# Design review: a minibinder for a Sphingomonas DUF3617 protein

Target, a DUF3617 domain-containing protein from Sphingomonas: MRATIVLAATALALAGCQSAAEKHAAETGEIDVTNAKTDEVTGLIKAASAKTAVQPGLWKATLTIDAVDVGPGADNARQLEIAKGLERDATECRTAEQLKPFDIDRLEKAAGECTFIRYVAKGGKVDARIQCSKPNAPVTTIEIAGTTGATGFDVTTQNTTGVAGRPGYSLVKMRSTGSRVGECPVQAKG

Starting binder, 65 residues: MKKLDFDDLDDFDEFDDITFEDLKKLVDNSLTSGGIEIELLFAFMLNAFLRRRRKKEDEDEEDED

The site is a largely hydrophobic sheet surface that includes target L63, I142, I144, V172 and M174. It is flanked by one target helix bearing I82 and L86 and another spanning R106 to A111. The binder lays helix 3 across the sheet, sets helix 2 against target L86 and R88, and reaches the R106 helix with helix 1 and the following loop.

Every structure and every effect on binding described here comes from computation, not experiment. Each variant is built on and compared with the current lead, initially the starting binder.

## The flanking helices

Our model suggests that D13W+F15V+L46M hinders recognition of the target. In the binder's loop, W13 gains contact with target K109 and A110, while V15 loses the phenylalanine's hold on A110. In helix 3, M46 keeps the leucine's partners, target L86 and V172. The new tryptophan contacts apparently do not offset the other changes.

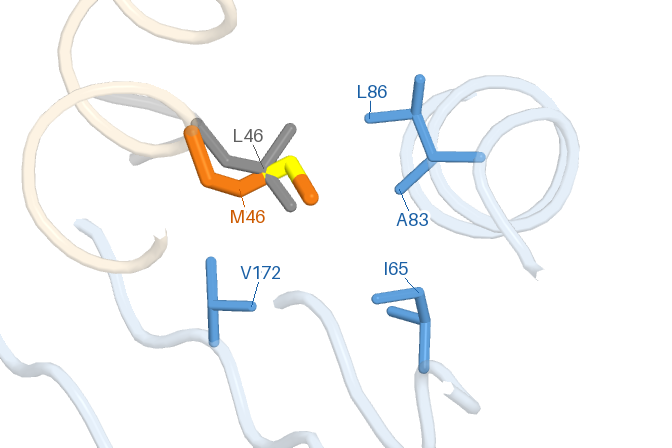
L46M near target I65, A83, L86 and V172, with the old side chain gray, the new one orange and target residues blue. Here and below, any dashes link polar atoms that lie close in one sampled model; the text counts only contacts that most of the models share.

D10Q seems to leave predicted affinity intact. Helix 1 gives up a salt bridge to target K109, and the glutamine only grazes target R106. That ion pair appears dispensable, though a new one between binder E57 and target R78 may compensate. The lead keeps D10.

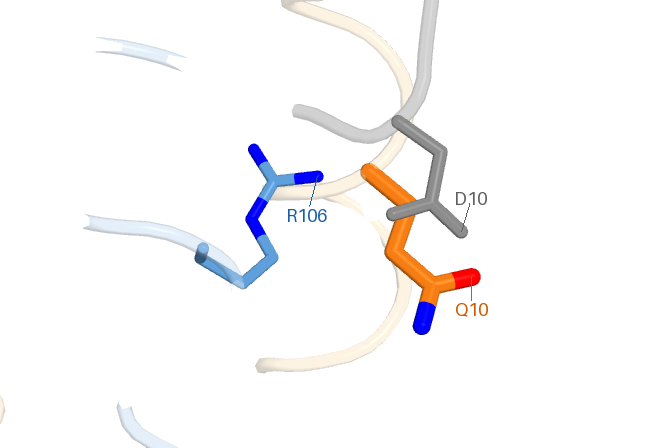
D10Q near target R106, with the old binder overlaid on the new pose.

L23W+R51Q may render the binder far less potent than the current lead, and the model cannot place it reliably. In the lead, L23 of helix 2 rests against target L86, while R51 of helix 3 lies along target T161 and S170 and hydrogen-bonds to the G168 backbone. Tryptophan could crowd the first site and glutamine fall short of the second, but neither idea can be checked without a dependable structure.

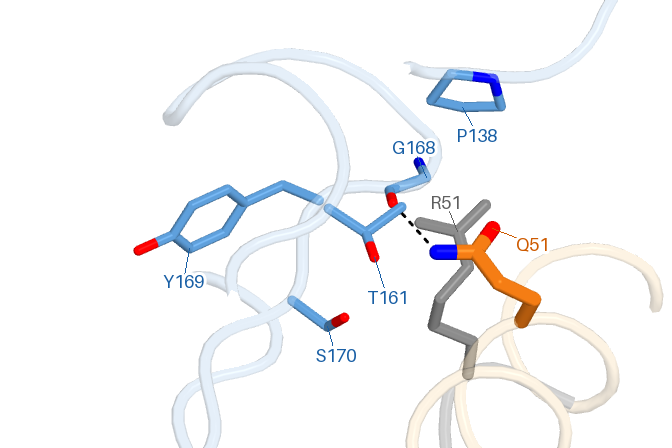
R51Q near target T161, G168, Y169 and S170.

Our model suggests that D7K+S33T+F44Y enhances recognition, making it the current lead. In helix 3, Y44 retains the ring's contacts with target A110, A111 and T140 and adds a hydrogen bond to the A110 backbone. K7 forfeits a salt bridge to target R106, and T33 loses a backbone hydrogen bond to target R94. The tyrosine is a plausible source of the gain, but it is never tested alone.

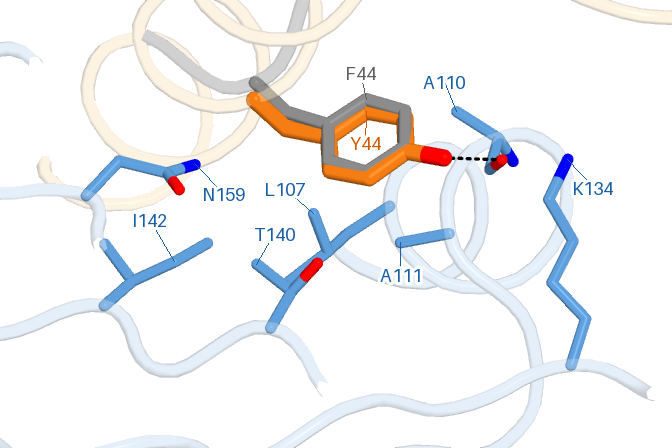
F44Y near target L107, A110, A111 and T140.

## Helix 3, the sheet and the adjoining loops

L41M+L46M seems to diminish predicted affinity. Binder M41 extends beyond target F102 to R106 and L107, and M46 adds target I65 to its neighbors. Wider contact brings no benefit here, perhaps because flexible methionines cost more to immobilize than leucines. Both variants containing L46M fare worse, though neither isolates it.

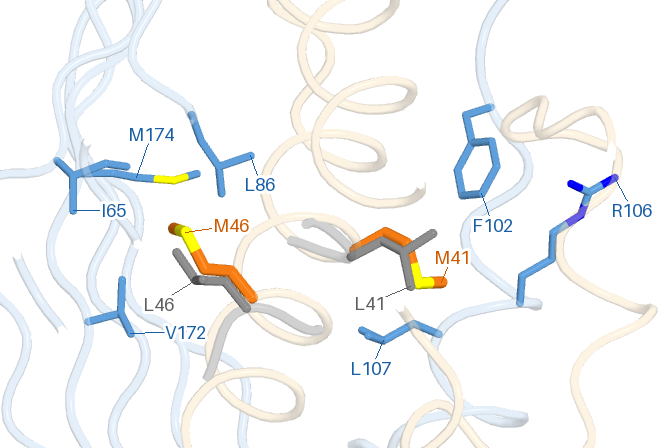
L41M and L46M near target I65, L86, F102, R106, L107 and V172.

F6Y+F20I+R54L may leave the binder far less potent in the model. Y6 moves from target F102 to R106. I20 still meets target L86 but no longer covers I82 and G85. L54 cannot make the arginine's hydrogen bonds to the backbone of target V70, G71 and P72. Reduced helix coverage and the lost loop anchor are both likely costs.

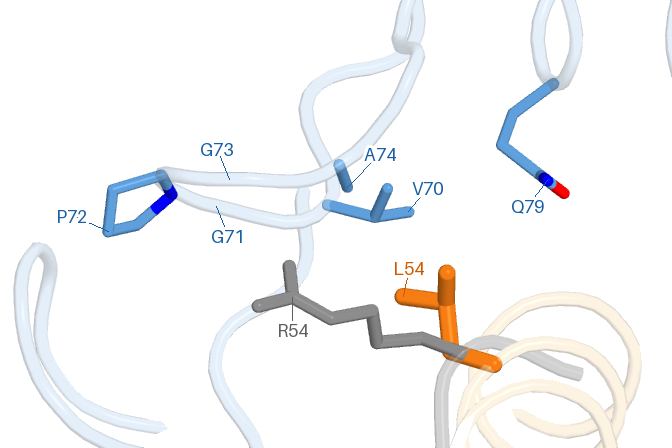
R54L near target V70, G71, P72, A74 and Q79.

Our model suggests that E37M+R51Y hinders recognition. Binder M37 adds target I45 and F116 to its contacts with F102 and I104. Y51 touches only target G168, surrendering the arginine's hydrogen bond to T161 and its contact with S170. That polar loss may outweigh the added hydrophobic contact.

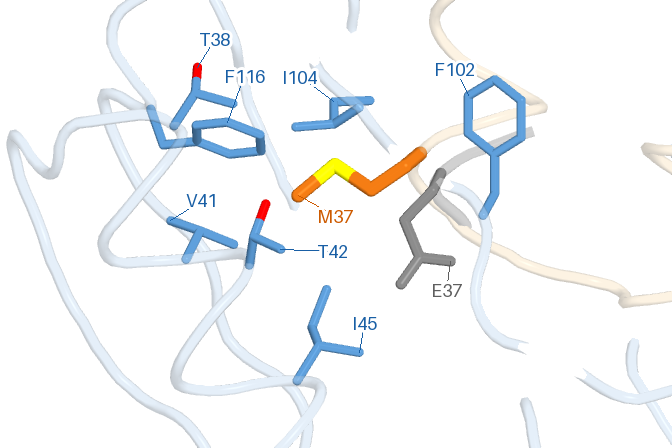
E37M near target I45, F102, I104 and F116.

F12Y+I36K seems to enhance predicted affinity and becomes the current lead. Loop residue 12 goes from brushing target K109 to having no consistent partner. At the start of helix 3, K36 trades the isoleucine's contact with target I144 for contact with F102 and a hydrogen bond to T157. Lysine's long aliphatic stem and polar tip could suit this mixed surface, although the two substitutions are not separated.

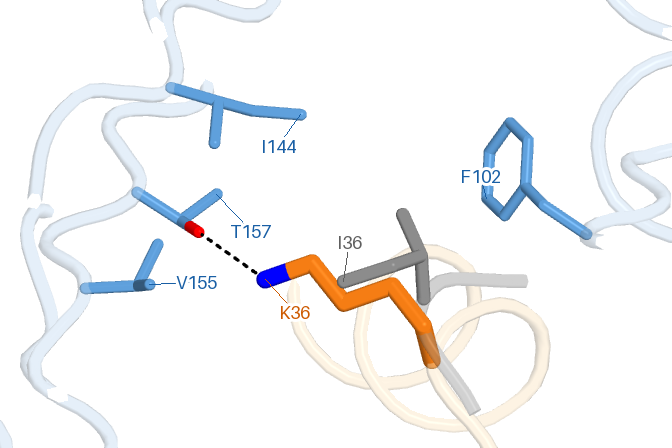
I36K near target F102, I144, V155 and T157, with the old binder overlaid on the new pose.

E39L may render the binder less potent, by the model's estimate. The glutamate touches target M174 and hydrogen-bonds to S176, whereas leucine merely rests against T157 and S176. Since this substitution stands alone, it suggests that these target hydroxyls are better met by a polar partner.

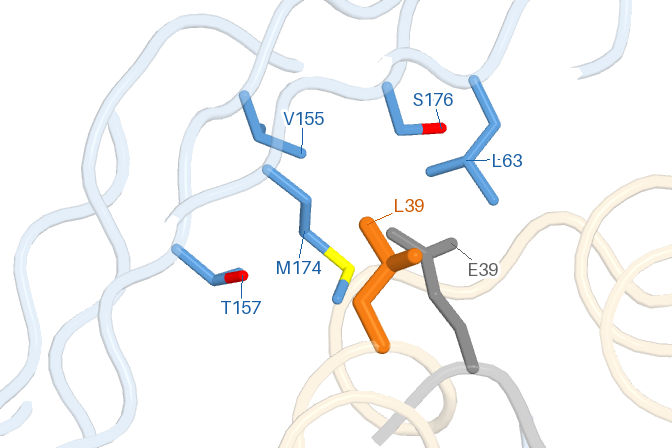
E39L near target T157, M174 and S176.

Our model suggests that F20R+F42Y severely hinders recognition, and it yields no trustworthy complex. In the lead, binder F20 covers target I82, G85 and L86, and F42 sits among target L63, L86 and M174. Introducing a charge and a hydroxyl into these nonpolar contacts probably carries a desolvation cost, though either change could dominate.

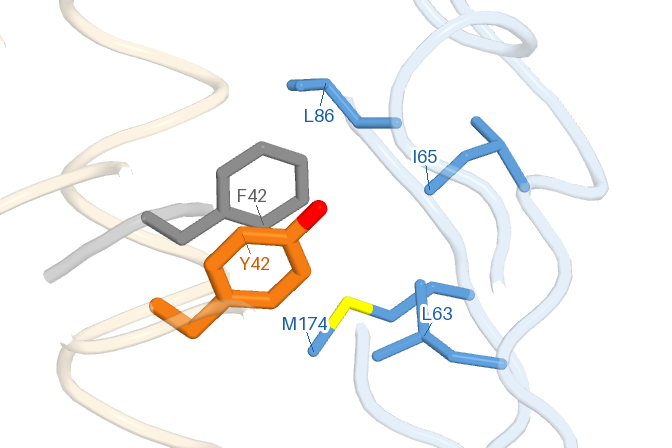
F42Y near target L63, I65, L86 and M174.

E57D seems to leave predicted affinity intact. Both acids, toward the far end of helix 3, only skim target Q79, so side-chain length appears to matter little. The lead keeps E57.

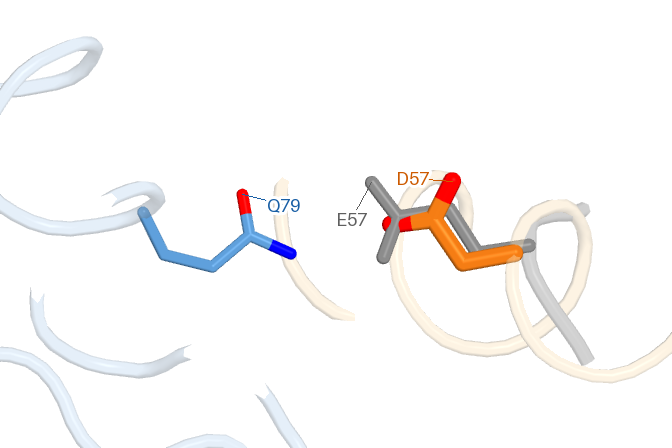
E57D near target Q79.

N47G may render the binder more potent according to the model, and it becomes the current lead. The asparagine, midway along helix 3, hydrogen-bonds to target N159 and S170, while glycine makes only faint contact with S170 and V172. Glycine also usually destabilizes helices, so the local changes do not explain the gain. The freed space may let the helix settle better, since binder E37, F42 and R51 gain contacts with target I104, I65 and Y169, respectively.

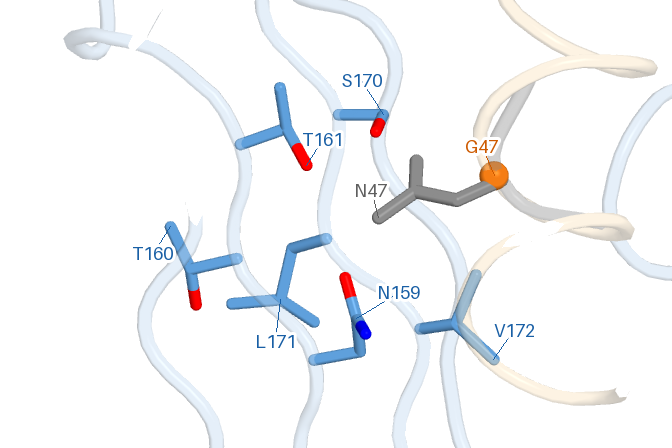
N47G near target N159, T161, S170 and V172.

## Helices 2 and 3 around target L86 and R88

Our model suggests that V27A+L46Q+R54A strongly hinders recognition. Binder A27 no longer reaches target L63, Q46 loses target A83 and places an amide beside L86 and V172, and A54 makes none of the hydrogen bonds to the target's V70–P72 backbone. The binder also shifts position, plausibly because several anchors weaken together.

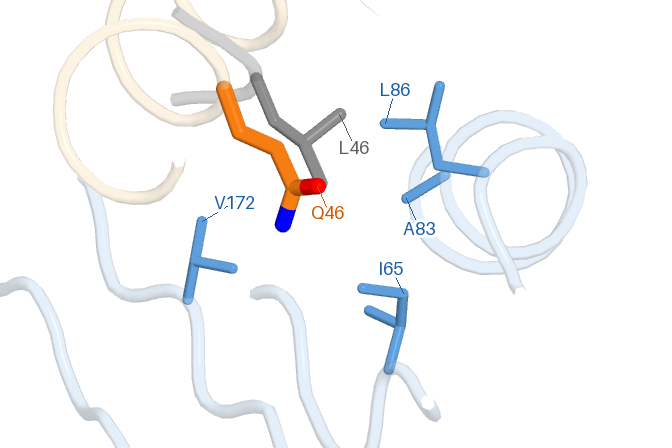
L46Q near target I65, A83, L86 and V172.

K24F+V27S+E39V seems to diminish predicted affinity sharply. Binder F24 meets target L86, as the lysine does. S27 exchanges contact with target L63 and R88 for a hydrogen bond to the L86 backbone. V39 loses the bond to target S176, echoing E39L, and the smaller residue at 27 may add to the damage.

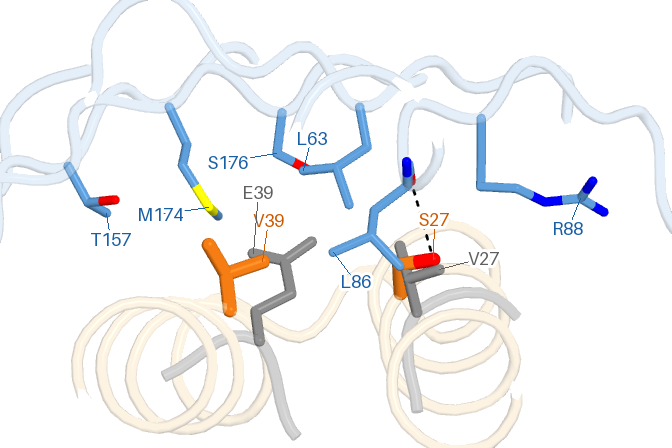
V27S and E39V near target L63, L86, R88, T157, M174 and S176.

F20E+Y44V+L50K may make the binder far less potent, with the model unable to settle on a bound arrangement. The substitutions put charges where binder F20 covers target I82 and L86 and where L50 meets target V68 and Q79. They also remove the ring and hydroxyl that engage target A110. Any of these could account for the result.

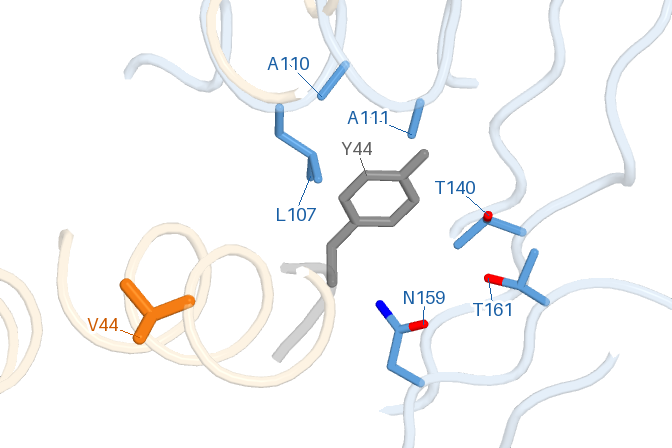
Y44V near target L107, A110, A111 and T140, with the variant overlaid on the earlier design's pose.

Our model suggests that T32A+D58E does not appreciably affect recognition. Position 32 in helix 2 stays only loosely associated with target E92 and R94, and neither acid at 58 engages the target consistently. Both positions appear peripheral, and the lead is unchanged.

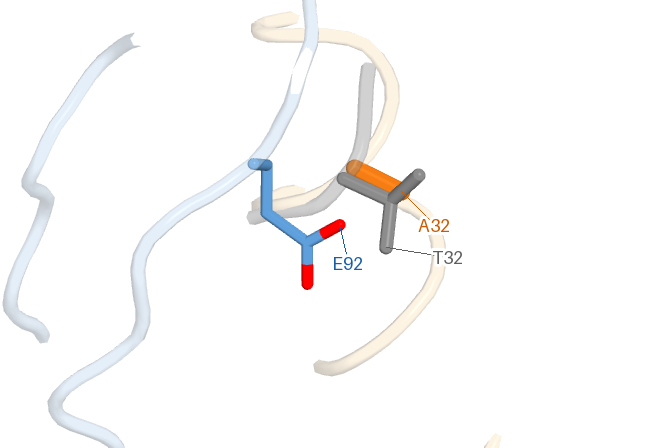
T32A near target E92.

## The interface as a whole

The best design combines D7K+F12Y+S33T+I36K+F44Y+N47G. It is predicted to bind far better than the starting binder, with a confidently modelled interface.

Final binder: MKKLDFKDLDDYDEFDDITFEDLKKLVDNSLTTGGKEIELLFAYMLGAFLRRRRKKEDEDEEDED

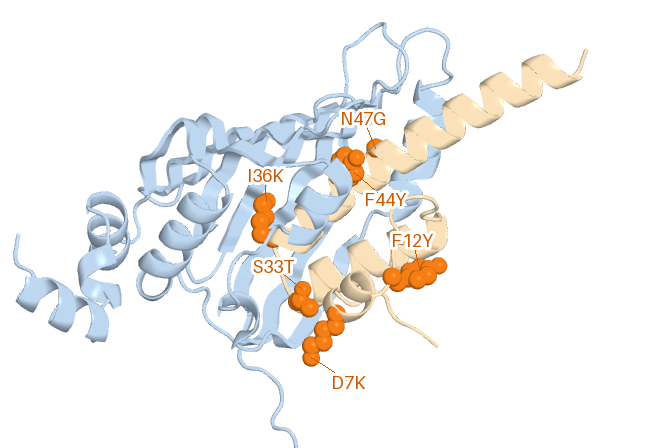
The final complex, with the target pale blue, the binder pale orange and side chains that differ from the start as orange spheres.

The predictions favor a hydrophobic core around target L63 and L86, supplied by binder F20, L23, V27, F42 and L46, with L40 against target L107 and I144 and L50 against target V68. They favor an aromatic residue at binder 44, where tyrosine also bonds to the target's A110 backbone, and glycine over asparagine at 47.

Around that core, they favor long polar side chains on the binder: K36 by target F102, E39 for S176, R51 for T161 and S170, and R54 for the V70–P72 backbone. Binder positions 10, 32, 57 and 58 tolerate the modest changes tried.

The predictions argue against shrinking the core residues, making them polar or charged, or replacing the polar anchors with hydrophobic side chains. Only E39L and N47G change the predicted outcome as single substitutions, so the other preferences rest on combined changes and are less certain.